Editing an antibody against a Methylobacterium DUF1488 protein

The starting design was an antibody Fv modelled against two loop regions of a DUF1488 domain-containing protein from Methylobacterium. Nothing here was made or assayed, so every structure and outcome is a prediction.

Target: MPKHLCIDPHDPYAQHEVLVEFERDGSGLRLVAVIDGYDDDILGDLVEAQREDLRREIADADCPLADPIPMPPNHGTTSSLAPR

Starting design: VH: QVQLQQSDAELVKPGASVKISCKASGYTYTSLIIHWVKQKPEQGLEWIGYIRISKGKTKYNEKFKGKATLTADKSSSTAYMQLNSLTSEDSAVYFCKMPGTDYWGQGTTLTVSS VL: DIVMTQSQKFMSTSLGNRVSVTCKASQNINNKLAWFQQKPGQSPKTLIYSASNRFSGVPDRFTGSGSGTDFTLTINNVQSEDLAEYFCQQDPTGRLTFGGGTKLEIK

Numbering runs sequentially along each chain. Antibody residues are marked heavy or light, and unmarked residues are the target's.

Heavy I33, H35, Y50 and P99 gathered around Y38. Heavy R52 formed salt bridges with D36 and D40, and heavy K57 also paired with D40. Heavy Y29 rested on H10 and heavy S31 on D45. Light Y49 and F55 lay against Y13, while light K32 hydrogen-bonded to the Q15 backbone.

Engineered into the starting design in trial 1, heavy K55→N and Y103→Q roughly preserved predicted binding. In CDR-H2, asparagine gave up the lysine's hydrogen bond to the D41 backbone and only grazed D40, suggesting that bond was dispensable. Neither residue at heavy 103 engaged the target steadily. The start remained the working design.

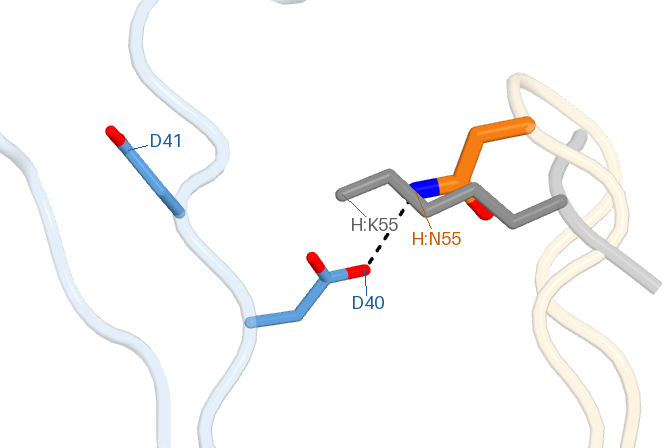
Heavy K55→N near D40 and D41, with the old side chain gray, the new one orange and target residues blue. Here and below, any dashes link polar atoms that lie close in one sampled model; some don't hold up in repeat predictions, and the text doesn't count them.

The trial 2 variant, heavy T30→A and I33→L with light Y49→D and G94→F, was expected to bind more weakly and was dropped. It could not be placed reliably on the target. Replacing light Y49, a framework ring lying on Y13 and Q15, with a charge may have hurt, as may reshaping heavy I33 against Y38.

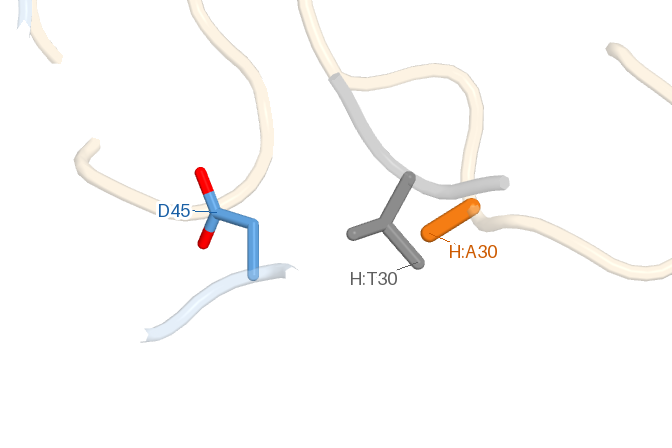
Heavy T30→A near D45.

What heavy S31→T, T101→S and D102→E with light D91→S produced in trial 3 was tighter predicted binding. The pose moved, and heavy T31 in CDR-H1, a methyl group larger than serine, hydrogen-bonded to H10 and packed against H10, I42 and D45. In CDR-H3, heavy S101 bonded to Q15, the longer E102 reached Y13 despite the like charge of nearby D11, and Y103 gained a bond to Y13. Light S91 still only brushed H16. No edit could be credited alone, and all four entered the working design.

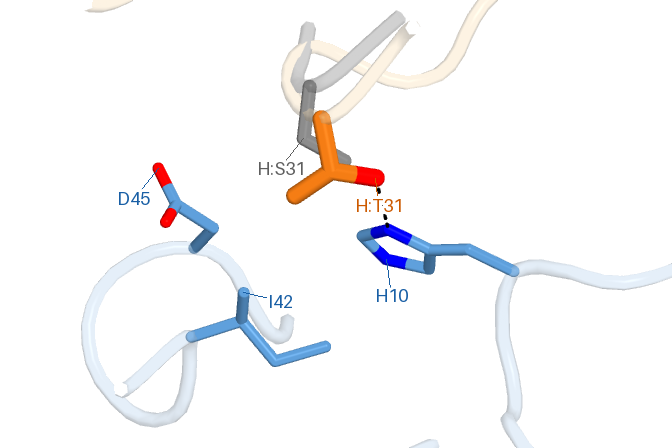
Heavy S31→T with H10, I42 and D45, the old binder overlaid on the new pose.

In the presence of heavy I33→R and S101→G with light S91→G and T93→S, in trial 4, modelled binding appeared sharply diminished. No dependable pose emerged. A long, charged arginine probably suited the packing against Y38 poorly, and glycine left heavy 101 no side chain to offer Q15. The edits were discarded.

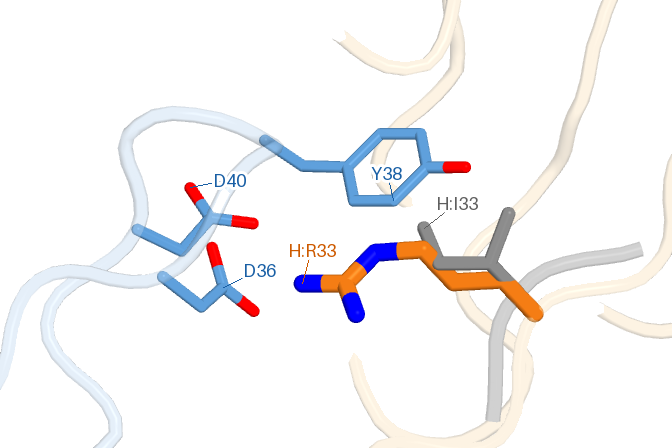
Heavy I33→R near D36, Y38 and D40, overlaid on the earlier pose.

Built into the working design in trial 5, heavy Y50→L and S101→R greatly loosened predicted binding, and neither was kept. The placement was uncertain, but leucine removed a CDR-H2 ring from beside Y38, and arginine may have been too large where serine had bonded to Q15.

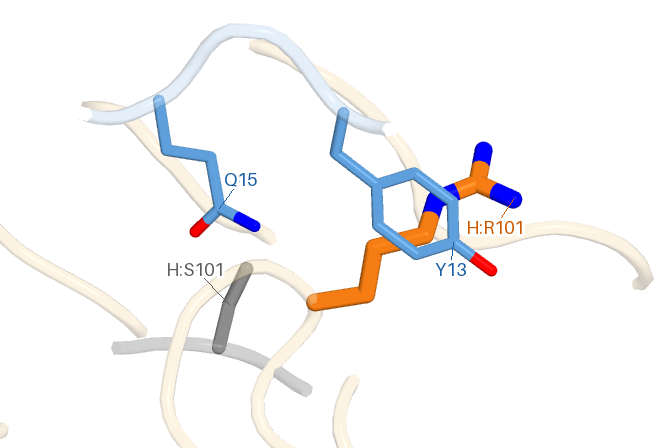
Heavy S101→R near Y13 and Q15, overlaid on the earlier pose.

The heavy T31→N and R52→K variant of trial 6 was predicted to bind far more weakly and was set aside. Its position on the target was unresolved. Asparagine lacks the methyl that threonine could offer H10 and I42, and lysine lacks the broad guanidinium with which CDR-H2 had met D36 and D40.

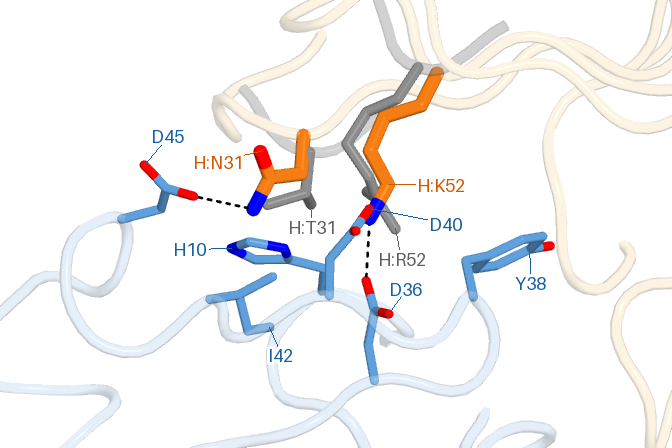
Heavy R52→K and T31→N with H10, D36, D40, I42 and D45.

What heavy Y50→F and light S50→N yielded in trial 7 was essentially unaltered computed binding. Phenylalanine still packed on Y38, suggesting the hydroxyl was not essential. Light N50 in CDR-L2 bonded to the A14 backbone and leaned on Q15, but heavy Y103 lost its bond to Y13 as the pose moved. The working design stayed as it was.

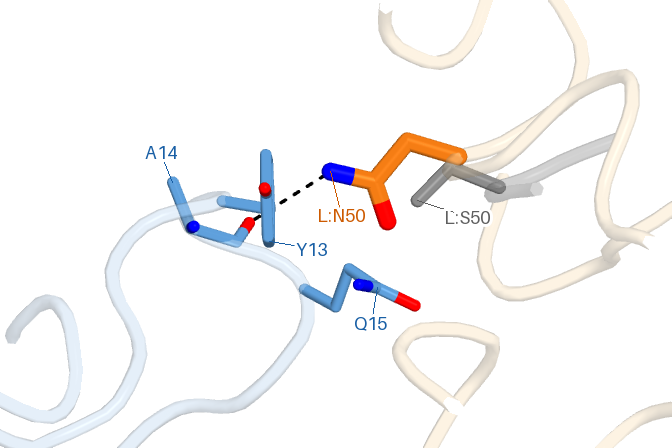
Light S50→N with Y13, A14 and Q15.

With heavy R52→K and light T93→G present in trial 8, predicted binding appeared much diminished, and both were rejected. No trustworthy pose was found. Glycine removed a CDR-L3 side chain that had rested on G37, though lysine's recurrence in a second weak variant cast suspicion on heavy 52.

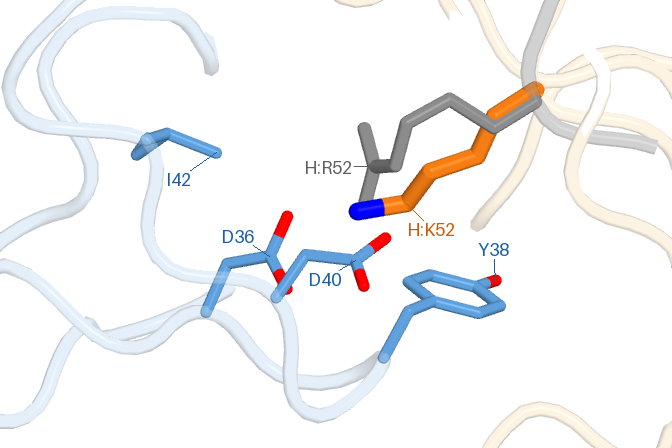
Heavy R52→K near D36, Y38, D40 and I42, overlaid on the earlier pose.

Engineered into CDR-L3 in trial 9, light G94→P and R95→Q tightened predicted binding. Glycine had only skimmed G37 and Y38, whereas proline packed on Y38, offering it a nonpolar ring and perhaps stiffening the loop. Light 95 had no lasting contact either way, and light K32 settled against Q15 in the shifted pose. Both edits joined the working design.

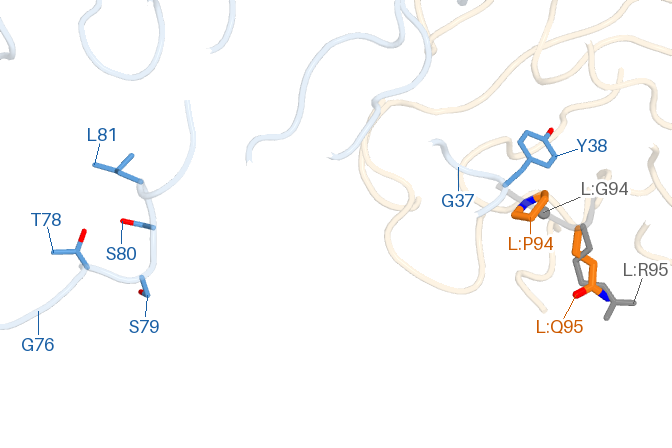
Light G94→P and R95→Q, with G37 and Y38 among the target residues drawn.

The trial 10 variant, heavy T31→N with light F55→V, S91→D and P94→T, was expected to show far weaker binding and was dropped. Heavy N31 bonded to D45 but let go of H10. Light V55 scarcely reached Y13, where the larger phenylalanine had packed, and light D91 lost serine's contact with H16. Light T94 still met Y38, but light K32 came away from Q15.

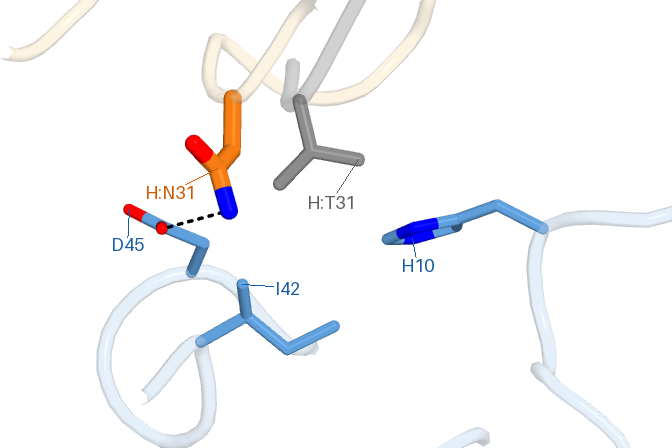
Heavy T31→N with H10, I42 and D45.

What heavy T31→A and light K32→T produced in trial 11 was much weaker predicted binding. Alanine touched only D45, giving up H10 and I42. In CDR-L1, the short, neutral threonine reproduced neither the lysine's hold on Q15 nor its salt bridge with E17. Neither edit was retained.

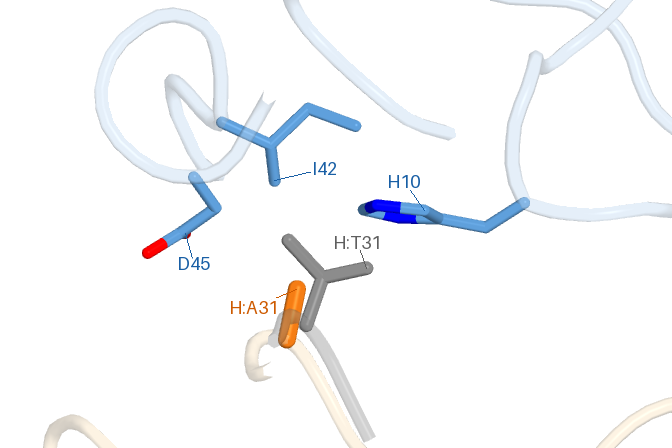
Heavy T31→A with H10, I42 and D45, the old binder overlaid on the new pose.

In the presence of heavy Y29→V and light P92→A, in trial 12, modelled binding appeared enhanced, and both were carried forward. The contacts did not explain why. Valine kept the CDR-H1 packing on H10 but lost P12, heavy P99 left Y38, and light 92 had no steady contact before or after.

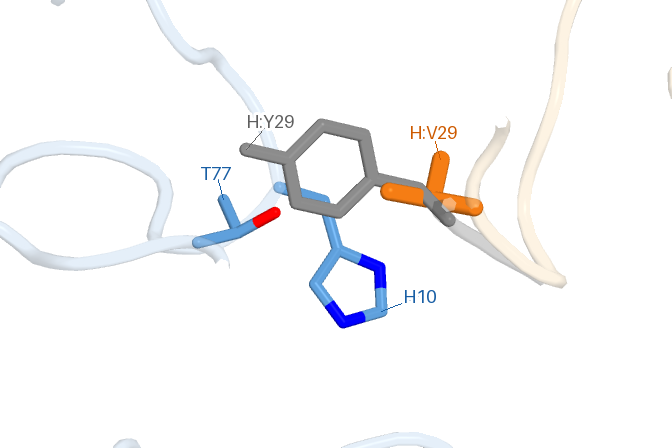
Heavy Y29→V with H10 and T77, the old binder overlaid on the new pose.

Introduced in trial 13, heavy Y50→V and E102→D loosened predicted binding severely and were discarded. Valine still touched Y38, but aspartate, one carbon shorter than glutamate, lost both Y13 and Q15. As the pose moved, heavy S101 also released Q15 and heavy V29 left H10. New contacts from heavy K55, K57 and K59 evidently did not compensate.

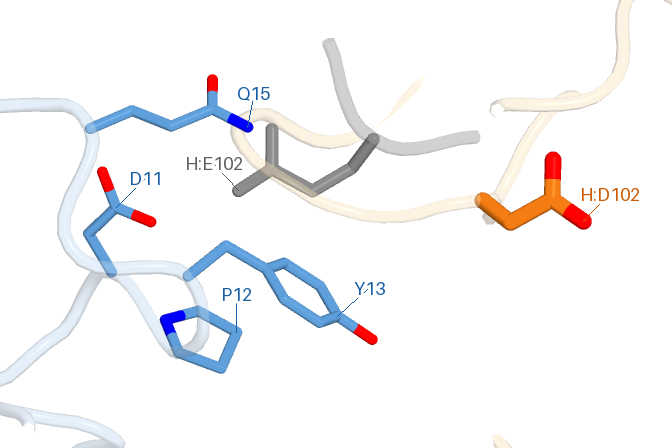
Heavy E102→D with D11, P12, Y13 and Q15.

The trial 14 variant, heavy T31→A, Y50→A and S101→G with light F55→Y, was predicted to bind far less well and was not kept. Heavy A31 retained only packing on H10, heavy A50 no longer reached Y38, and heavy G101 lost Q15. Light Y55 added a hydrogen bond to Y13 while heavy Y103 lost one, and the trimmed side chains probably masked any benefit.

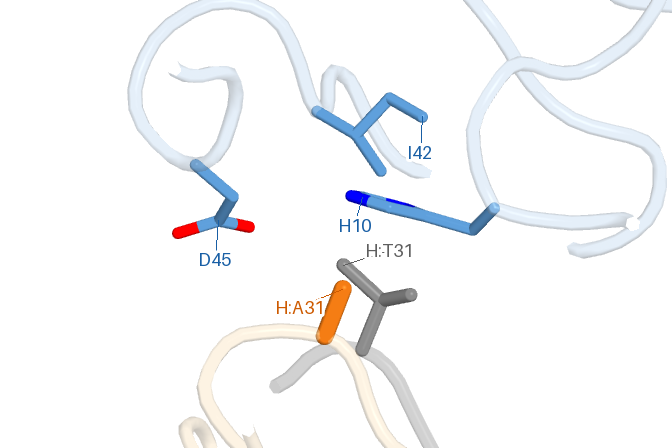
Heavy T31→A with H10, I42 and D45.

What heavy T31→Y and I33→R with light Y49→W and N53→W gave in trial 15 was far weaker computed binding, so they were rejected. The model offered no credible placement. Every edit added bulk, and crowding was plausible where heavy T31, heavy I33 and light Y49 had already packed against the target.

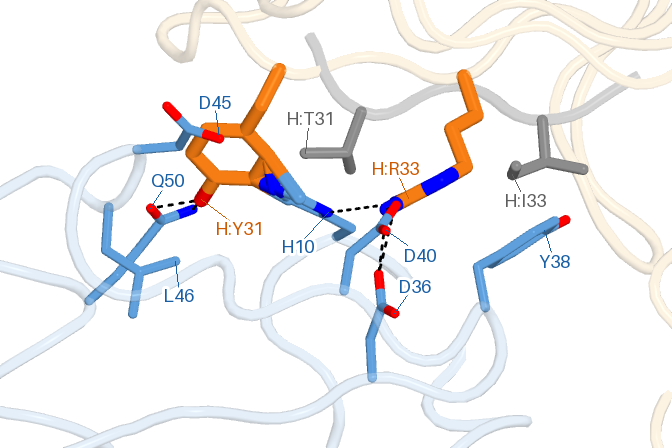
Heavy T31→Y and I33→R, with target residues including H10, Y38, D40 and D45.

With heavy R52→K and light S91→T in trial 16, predicted binding appeared greatly reduced, and the pair was dropped. Lysine kept the salt bridges to D36 and D40, but the pose shifted, pulling heavy V29 off H10 and heavy T31 off I42. Light S91 had by now been hydrogen-bonding to H16, which the branched threonine merely brushed. Keeping the charge and the hydroxyl was apparently not enough.

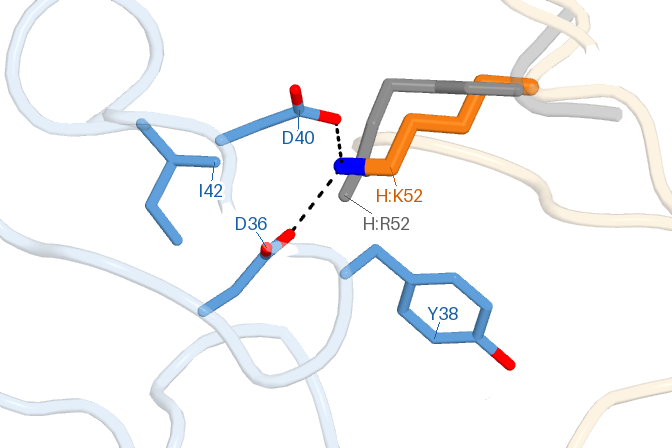
Heavy R52→K with D36, Y38, D40 and I42.

Engineered into the working design in trial 17, heavy I33→V with light K32→F, N53→K and A92→Y strongly loosened predicted binding and were set aside. Heavy V33 still packed on Y38, and light 53 and 92 stayed out of steady contact. Light F32, uncharged and with no side-chain donor, lost the bonds to Q15 and E17, making it the likeliest cause. Heavy S101 and E102 each lost a bond to Q15 too.

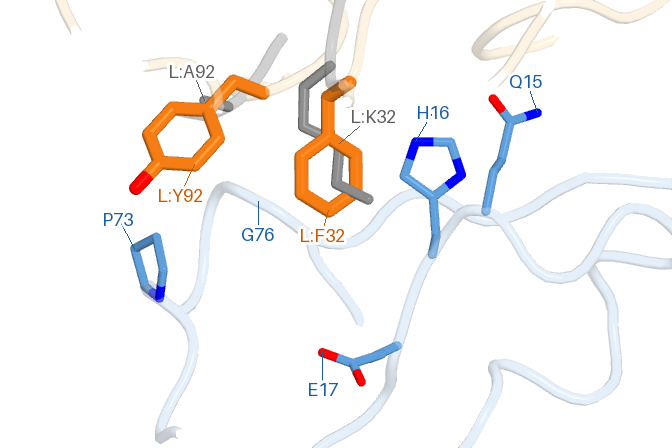
Light K32→F and A92→Y, with target residues including Q15, H16 and E17.

The best design came from trial 12, combining heavy Y29→V, S31→T, T101→S and D102→E with light D91→S, P92→A, G94→P and R95→Q. It was predicted to bind far better than the start, although its modelled interface was only moderately certain.

Final design: VH: QVQLQQSDAELVKPGASVKISCKASGYTVTTLIIHWVKQKPEQGLEWIGYIRISKGKTKYNEKFKGKATLTADKSSSTAYMQLNSLTSEDSAVYFCKMPGSEYWGQGTTLTVSS VL: DIVMTQSQKFMSTSLGNRVSVTCKASQNINNKLAWFQQKPGQSPKTLIYSASNRFSGVPDRFTGSGSGTDFTLTINNVQSEDLAEYFCQQSATPQLTFGGGTKLEIK

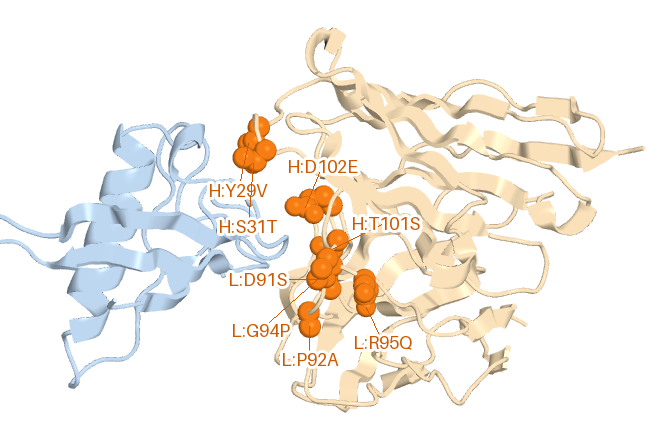
The final complex, with the target pale blue, the binder pale orange and side chains differing from the start as orange spheres.

The predictions favored surrounding Y38 with heavy I33, heavy H35, an aromatic ring at heavy 50 and light P94, while heavy R52 and K57 met the acidic D36 and D40. They favored a compact threonine at heavy 31 to span H10, I42 and D45, with heavy V29 alongside. Y13 suited aromatic neighbours at light 49, light 55 and heavy 103. The stretch from Q15 to E17 suited polar partners of the right length: serines at heavy 101 and light 91, glutamate at heavy 102 and lysine at light 32.

Because edits always came in groups, the warnings are inferences. The predictions disfavored variants that lost the ring at heavy 50, replaced heavy T31 or light K32, put arginine at heavy 33, or shrank heavy 101 to glycine. Even the conservative heavy R52→K and E102→D appeared only in designs predicted to bind much more weakly.